# Side-chain edits in a minibinder against a Thermoproteaceae histidine kinase

The target was a histidine kinase from Thermoproteaceae, possibly a single domain of it.

Target sequence: MRIKELIKDGVISCKTTDPITCAVAKMYMNNVGSVLITDENEKPAGIFTERDLVRVVAEGINLDTPLVKVMSRKLITANASESIVSAAMKMIENNIRHLPVVEENRAIGMISIRDLVRALMTQELAYP

Starting binder sequence: SENEEVAGGVTKADFAAFILLLSLIPPEPIPAELLKRAGLIFFESEENRRAFFRVKRAVEEDDSDEEMEEVMRRFAADNAEAIQEAFRRAQ

Backbone model:
Amino acid sequence: MRIKELIKDGVISCKTTDPITCAVAKMYMNNVGSVLITDENEKPAGIFTERDLVRVVAEGINLDTPLVKVMSRKLITANASESIVSAAMKMIENNIRHLPVVEENRAIGMISIRDLVRALMTQELAYP
Amino acid sequence: SENEEVAGGVTKADFAAFILLLSLIPPEPIPAELLKRAGLIFFESEENRRAFFRVKRAVEEDDSDEEMEEVMRRFAADNAEAIQEAFRRAQ
């Protein structure tokens, strides 16, 4: 199974110039644990996660702060054509729980560790 | 390939799923090599392989994220000793 097959919804994202409240609102409205942060050209620039939100609140950072100032910039991505096993190993090796998916240098989605576990456990139709 | 076996009916996909599950249990990151070694040790036991396949079946029957978390939490609780032993031996 390829990662592209897991991408159901469009990209849930905010811009680097948007406030933290943009990411929080999208996490809440879409029931997701992370939001991709893009520049003005829709190129992936970073990620903002629930873990980042905990840090921001603990540090007393104003939620009107632009995301570029608080986002995680070490962006590990997967190509849409990669296998779900390859994606899982990438998450493990980089200690990440959310993996942006790119195709032709554009963000096309995000997968969570829960999405991968479910997919890895339910692909029995391909069992030899 | 994803269906290549690691041990006793456990495929590479199954192993990857299990390693991801292990990474969720403690609050702090676990080195990837330690996770992989603990996973291999855990799957040496037929009893442990059966426990994993019970979880896999439960996940296959469950469509909601909330019930997925409950299944994962129960797995960690029911297999705590086997998981702890695997980590102890992996170190």

All structures and binding effects described here were computed rather than measured.

## The N-terminal loop and the patch around target Ile92

The first mutant changed binder Asn3 to His, in a loop where the asparagine only grazed target Ala126 and Tyr127. Its predicted classification was affinity-neutral, so the starting design remained the parent, the best design so far and the basis for the next edit. His3 rested against target Leu125, a contact that apparently added little.

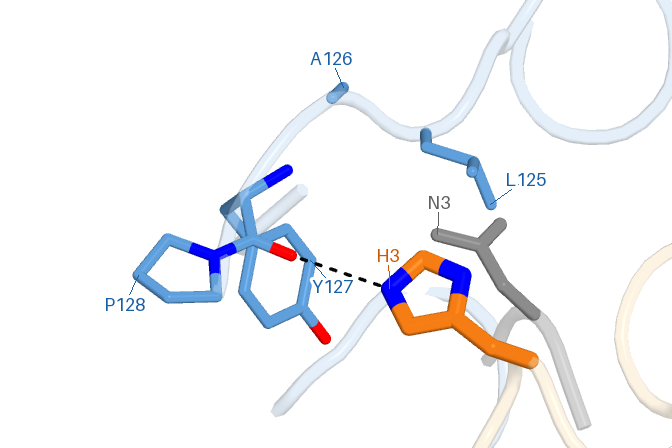
Binder Asn3 to His beside target Leu125, Ala126, Tyr127 and Pro128, with the old side chain gray, the new one orange and target residues blue. These views use one predicted model apiece and draw its polar contacts as dashes; the text follows the consensus of the predictions, so the two can differ.

Binder Ile19, in helix 1, lay against target Ile92. When it came to Ile19 to Phe, predicted binding got far worse, and the edit was dropped. The mutant could not be placed reliably on the target, perhaps because a rigid aromatic ring was too large for the space the isoleucine occupied.

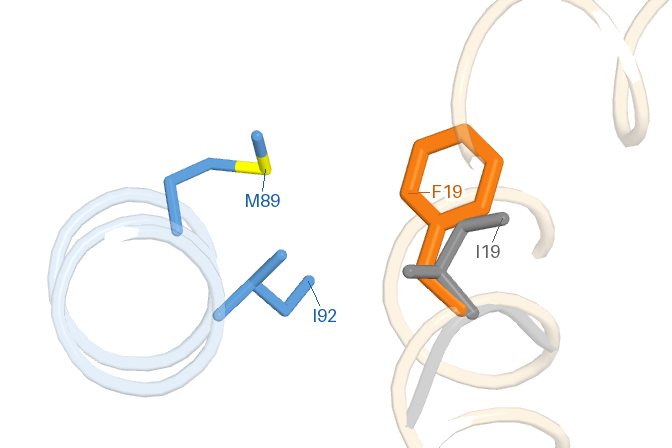
Binder Ile19 to Phe, with target Met89 and Ile92.

The next mutant paired Ala13 to Val with Ser23 to Leu in binder helix 1. Ala13 had only brushed target Val85, Leu120 and Gln123, and Ser23 had done the same with target Arg97 and Ile113. Given both edits, the mutant was expected to fall short of the parent in binding, and neither was kept.

Val13 met target Leu120, while Leu23 reached target Ile92 and Ile113. Binder Leu23 and Pro26 made backbone hydrogen bonds with target Arg97, but binder Pro29 left target Asn95. The added bulk may have displaced the loop after helix 1, though neither edit could be blamed alone.

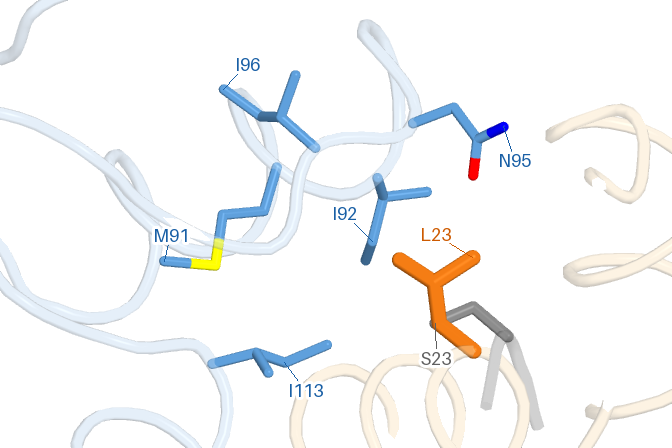
Binder Ser23 to Leu, with target Met91, Ile92, Asn95, Ile96 and Ile113.

In binder helix 2, Ala32 to His replaced a methyl group nestled against target Ile92 and Glu93. The prediction classed this mutant as affinity-reducing, and alanine stayed. No dependable bound arrangement emerged, suggesting that the helix approached the target too closely here to admit a polar ring.

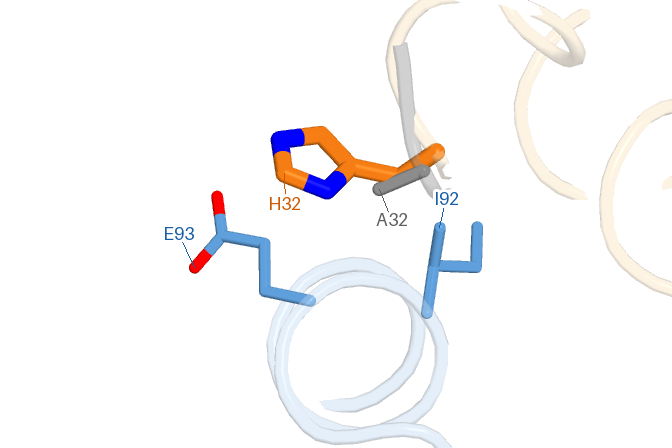
Binder Ala32 to His, with target Ile92 and Glu93.

One turn along, binder Lys36 formed a salt bridge with target Glu93. With Lys36 to Tyr, modelled binding stayed about where it was, and the parent was retained. The tyrosine found no lasting partner, while binder Met68 gained contact with target Val117. The salt bridge may have been worth little, as is common for charge pairs exposed to water.

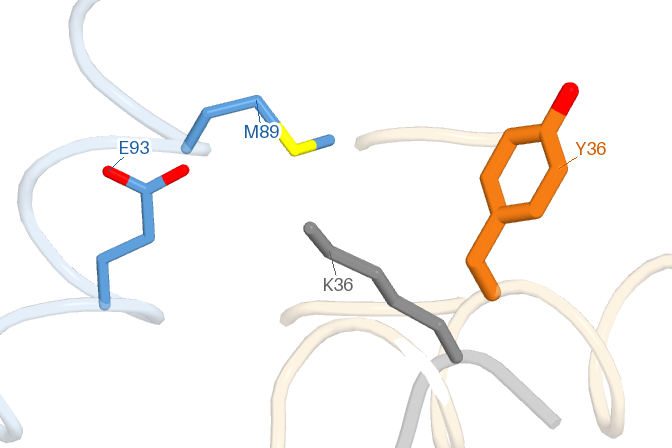
Binder Lys36 to Tyr, with target Met89 and Glu93.

Asn3 to Asp and Gly8 to Pro came together in the binder's N-terminal loop. Asn3 had skimmed target Ala126 and Tyr127, and Gly8 had no persistent target contact. Given this pair, the mutant was expected to surpass the parent in binding, and it became the new parent.

Neither new residue held on to the target, although binder Met68 gained contact with target Val117. Proline restricts the backbone and might have steadied the loop, but the contacts did not explain the gain, and neither edit was tested alone.

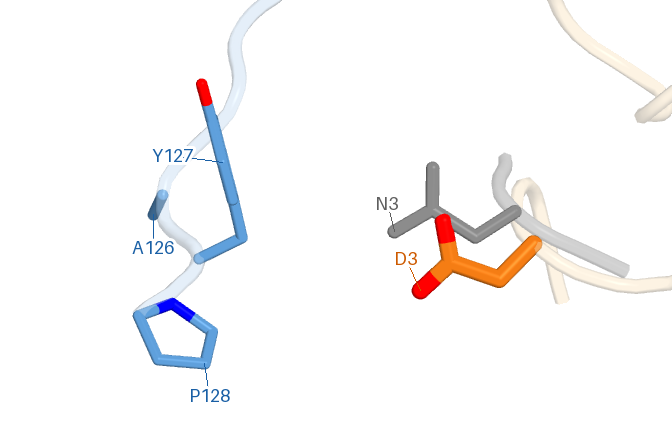
Binder Asn3 to Asp, with target Ala126, Tyr127 and Pro128.

## Helix 1, its adjoining loop and helix 4

Ala17 to Gly removed a methyl group in binder helix 1 that sat against target Leu120. The computed classification was affinity-reducing, and the edit was discarded. Glycine made only faint contact with target Leu120 and Met121, and binder Met68 lost target Val117. Poorer hydrophobic packing and glycine's low helix propensity were both plausible causes.

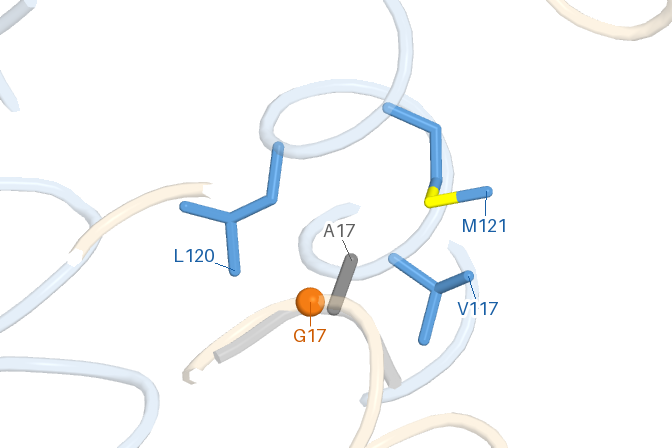
Binder Ala17 to Gly, with target Val117, Leu120 and Met121.

Binder Pro26, in the loop after helix 1, scarcely reached target Arg97. When it came to Pro26 to Ala, predicted binding got better, and the edit was carried forward.

Alanine's contact with Arg97 was just as slight. Elsewhere, binder Ile19 gained target Met89 and binder Asp62 made a backbone hydrogen bond with target Arg118, while binder Met68 lost target Val117. The benefit was probably indirect, with a less constrained loop letting the binder settle differently.

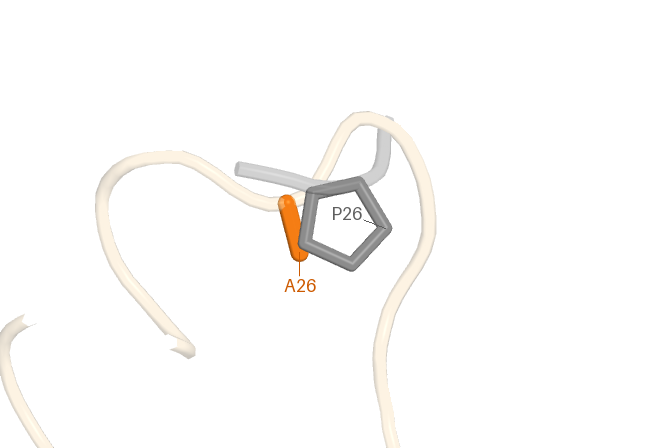
Binder Pro26 to Ala, with no target residue near enough to be drawn.

In helix 4 of this parent, binder Met72 leaned on target Val117. Given Met72 to Ile, the mutant was expected to roughly equal the parent in binding, so methionine stayed. The shorter, branched isoleucine hardly reached Val117, which suggested that close contact from this position was dispensable.

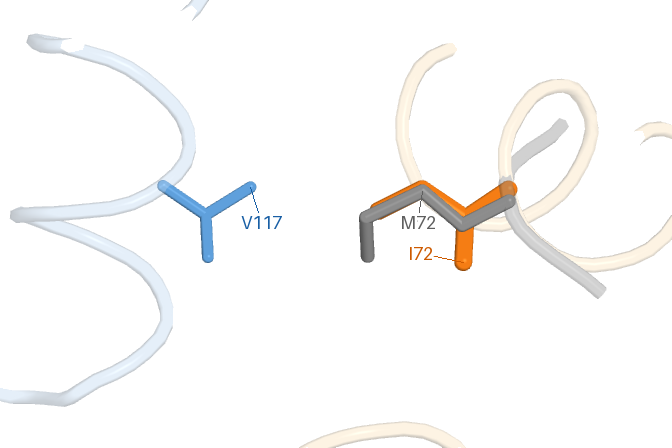
Binder Met72 to Ile, with target Val117.

Ala17 to Ile enlarged a binder residue that now touched both Leu120 and Met121 of the target. This mutant was predicted to be strongly affinity-reducing and was set aside.

Isoleucine kept both partners. Binder Leu21 and Met68 gained target Val117, and binder Glu60 gained target Met121, but binder Ile19, Leu20 and Phe52 lost target Met89, Leu116 and Met121, respectively. The larger side chain probably acted as a wedge. Since glycine had also fared worse, the site appeared to be sized for a methyl group.

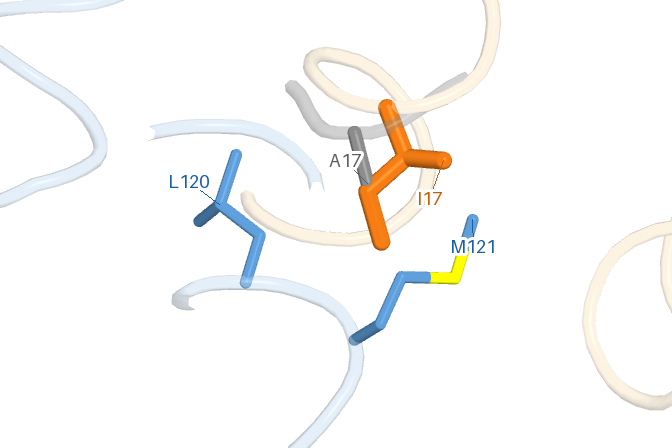
Binder Ala17 to Ile, with target Leu120 and Met121.

## The loop facing target Thr122

Binder Glu60, in the loop after helix 3, rested on target Thr122. With the charge reversal Glu60 to Arg, computed binding got better, and this mutant became the parent.

Arginine itself only grazed Thr122, while binder Glu61 took up that contact and binder Leu35 met target Ile92. Backbone hydrogen bonding with target Arg118 moved from binder Asp62 and Ser64 to Asp63, and binder Ala17 lost target Met121. Arg60 formed no salt bridge with the target, so it may instead have eased repulsion within the binder's very acidic loop.

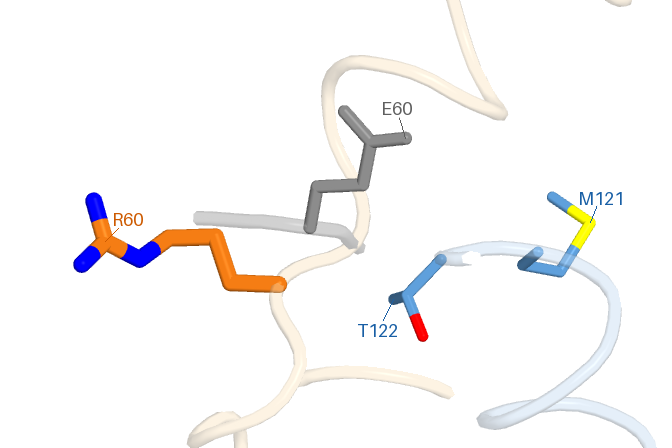
Binder Glu60 to Arg, with target Met121 and Thr122.

Arg60 to Lys then replaced that binder arginine, with its light touch on target Thr122. Given this edit, the mutant was expected to bind about as well as the parent, and arginine was kept. Lysine touched Thr122 just as lightly, consistent with charge mattering more here than the shape of the side chain.

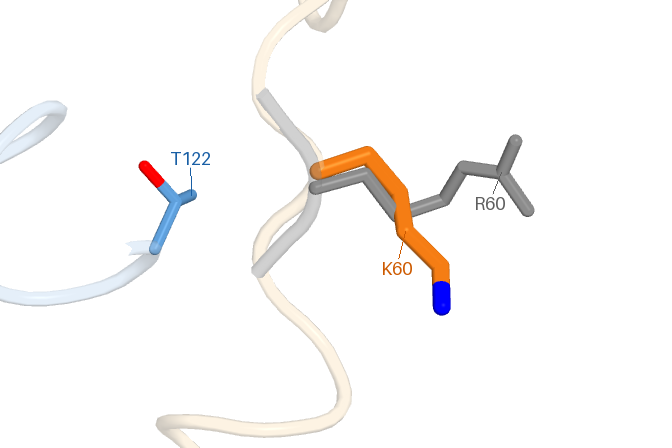
Binder Arg60 to Lys, with target Thr122.

Another mutant combined Leu24 to Trp in helix 1 with Glu61 to Tyr in the loop. Binder Leu24 had contacted target Ile113, Arg114 and Val117 and made a backbone hydrogen bond with target Arg97, while binder Glu61 had lain against target Thr122. The predicted classification was affinity-neutral, and the parent stood.

Trp24 preserved the leucine's contacts. Tyr61 kept Thr122 and added packing and a backbone hydrogen bond with target Arg118. Binder Met72 gained target Met121, but binder Met68 lost target Arg114 and Val117, so gains and losses may have cancelled.

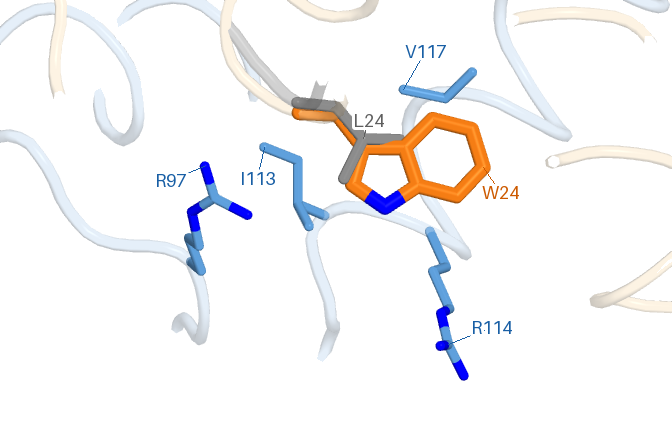
Binder Leu24 to Trp, with target Arg97, Ile113, Arg114 and Val117.

## The binder's N-terminus and the surface around target Arg114

Binder Glu2, in the N-terminal loop, hydrogen-bonded to target Ser83 and touched target Val85. As for Glu2 to Leu, predicted binding stayed about where it was, and the edit was not adopted. Leucine made no stable target contact, implying that the interactions of this probably mobile end contributed little.

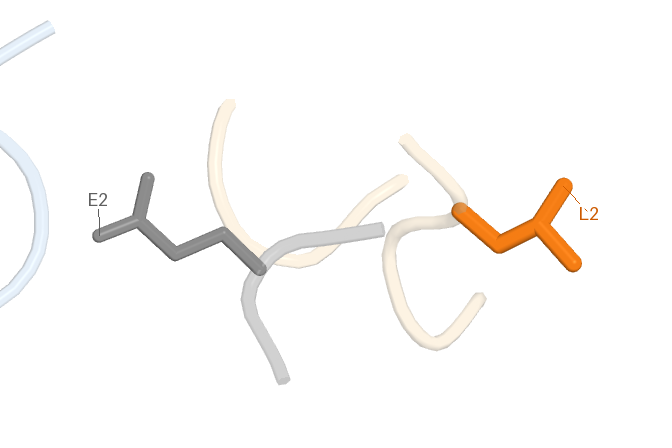
Binder Glu2 to Leu, with the old binder laid onto the new pose and no target residue near enough to be drawn.

Binder Leu35 in helix 2 touched target Ile92, and binder Glu69 in helix 4 lay along target Arg114 in a salt bridge. Given Leu35 to Val and Glu69 to Asp, the mutant was expected to roughly match the parent in binding, and neither edit was kept.

Val35 scarcely reached Ile92, while Asp69 retained only the salt bridge. Binder Ala17 and Val59 gained target Met121 and Arg118, respectively, whereas binder Met68 lost Arg114 and binder Met72 lost target Val117. Binder Asp65 also came near the like-charged target Asp115. Small adjustments seemed to absorb the shorter side chains.

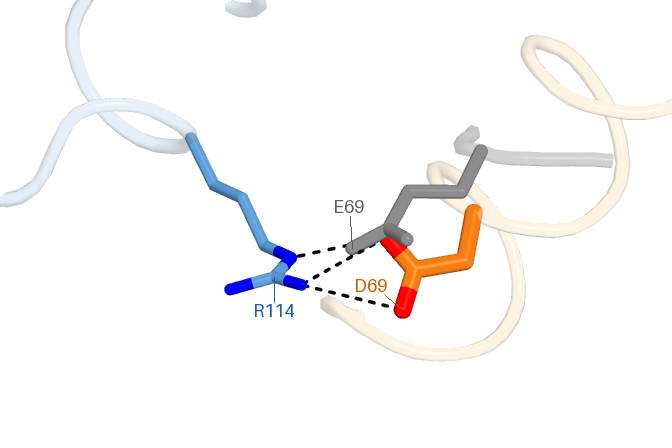
Binder Glu69 to Asp, with target Arg114.

Val10 to Phe was paired with Leu24 to Tyr. Binder Val10, in a loop, had no regular target partner, whereas Leu24 met target Arg97, Ile113, Arg114 and Val117. The mutant was computed to be affinity-neutral, leaving the parent in place.

Phe10 likewise found no partner. Tyr24 kept the leucine's contacts and added a hydrogen bond to target Arg114, which gained a salt bridge with binder Asp65 but lost binder Met68. Binder Glu61 made a backbone hydrogen bond with target Arg118. As with tryptophan, position 24 seemed to have room for a ring without clear benefit.

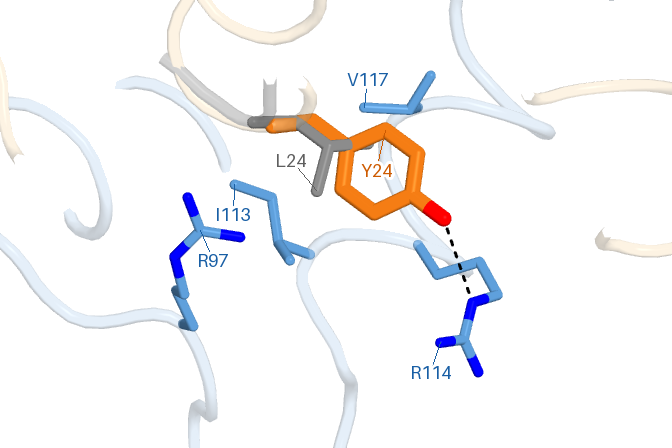
Binder Leu24 to Tyr, with target Arg97, Ile113, Arg114 and Val117.

## The interface as a whole

The best design carried Asn3 to Asp, Gly8 to Pro, Pro26 to Ala and Glu60 to Arg. It was predicted to bind far better than the start, with a confidently modelled interface.

Final binder sequence: SEDEEVAPGVTKADFAAFILLLSLIAPEPIPAELLKRAGLIFFESEENRRAFFRVKRAVREDDSDEEMEEVMRRFAADNAEAIQEAFRRAQ

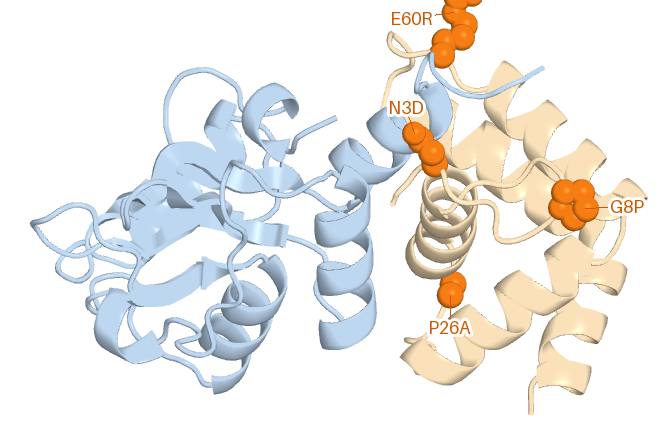
The whole final complex, with the target pale blue, the binder pale orange and side chains that differ from the start as orange spheres.

The predictions favored a closely fitted hydrophobic center. Binder Leu20 lay among target Ala88, Ile92, Ile113, Leu116 and Val117, flanked by aliphatic Ile19 and a large side chain at position 24. Alanine was preferred at binder position 17, against target Leu120, and at 32, against target Ile92 and Glu93. Binder Leu21, Phe52, Lys56 and Val59 surrounded target Met121, while Met68 and the acidic Asp65 and Glu69 engaged target Arg114 and Arg118, although most of these positions were never varied.

In the binder's loops, the predictions favored Asp3 together with Pro8, alanine at 26 and a positive side chain at 60, none of which gripped the target directly. They argued against rings at 19 and 32, against shrinking or enlarging Ala17, and against enlarging 13 and 23 together, even though that added contacts.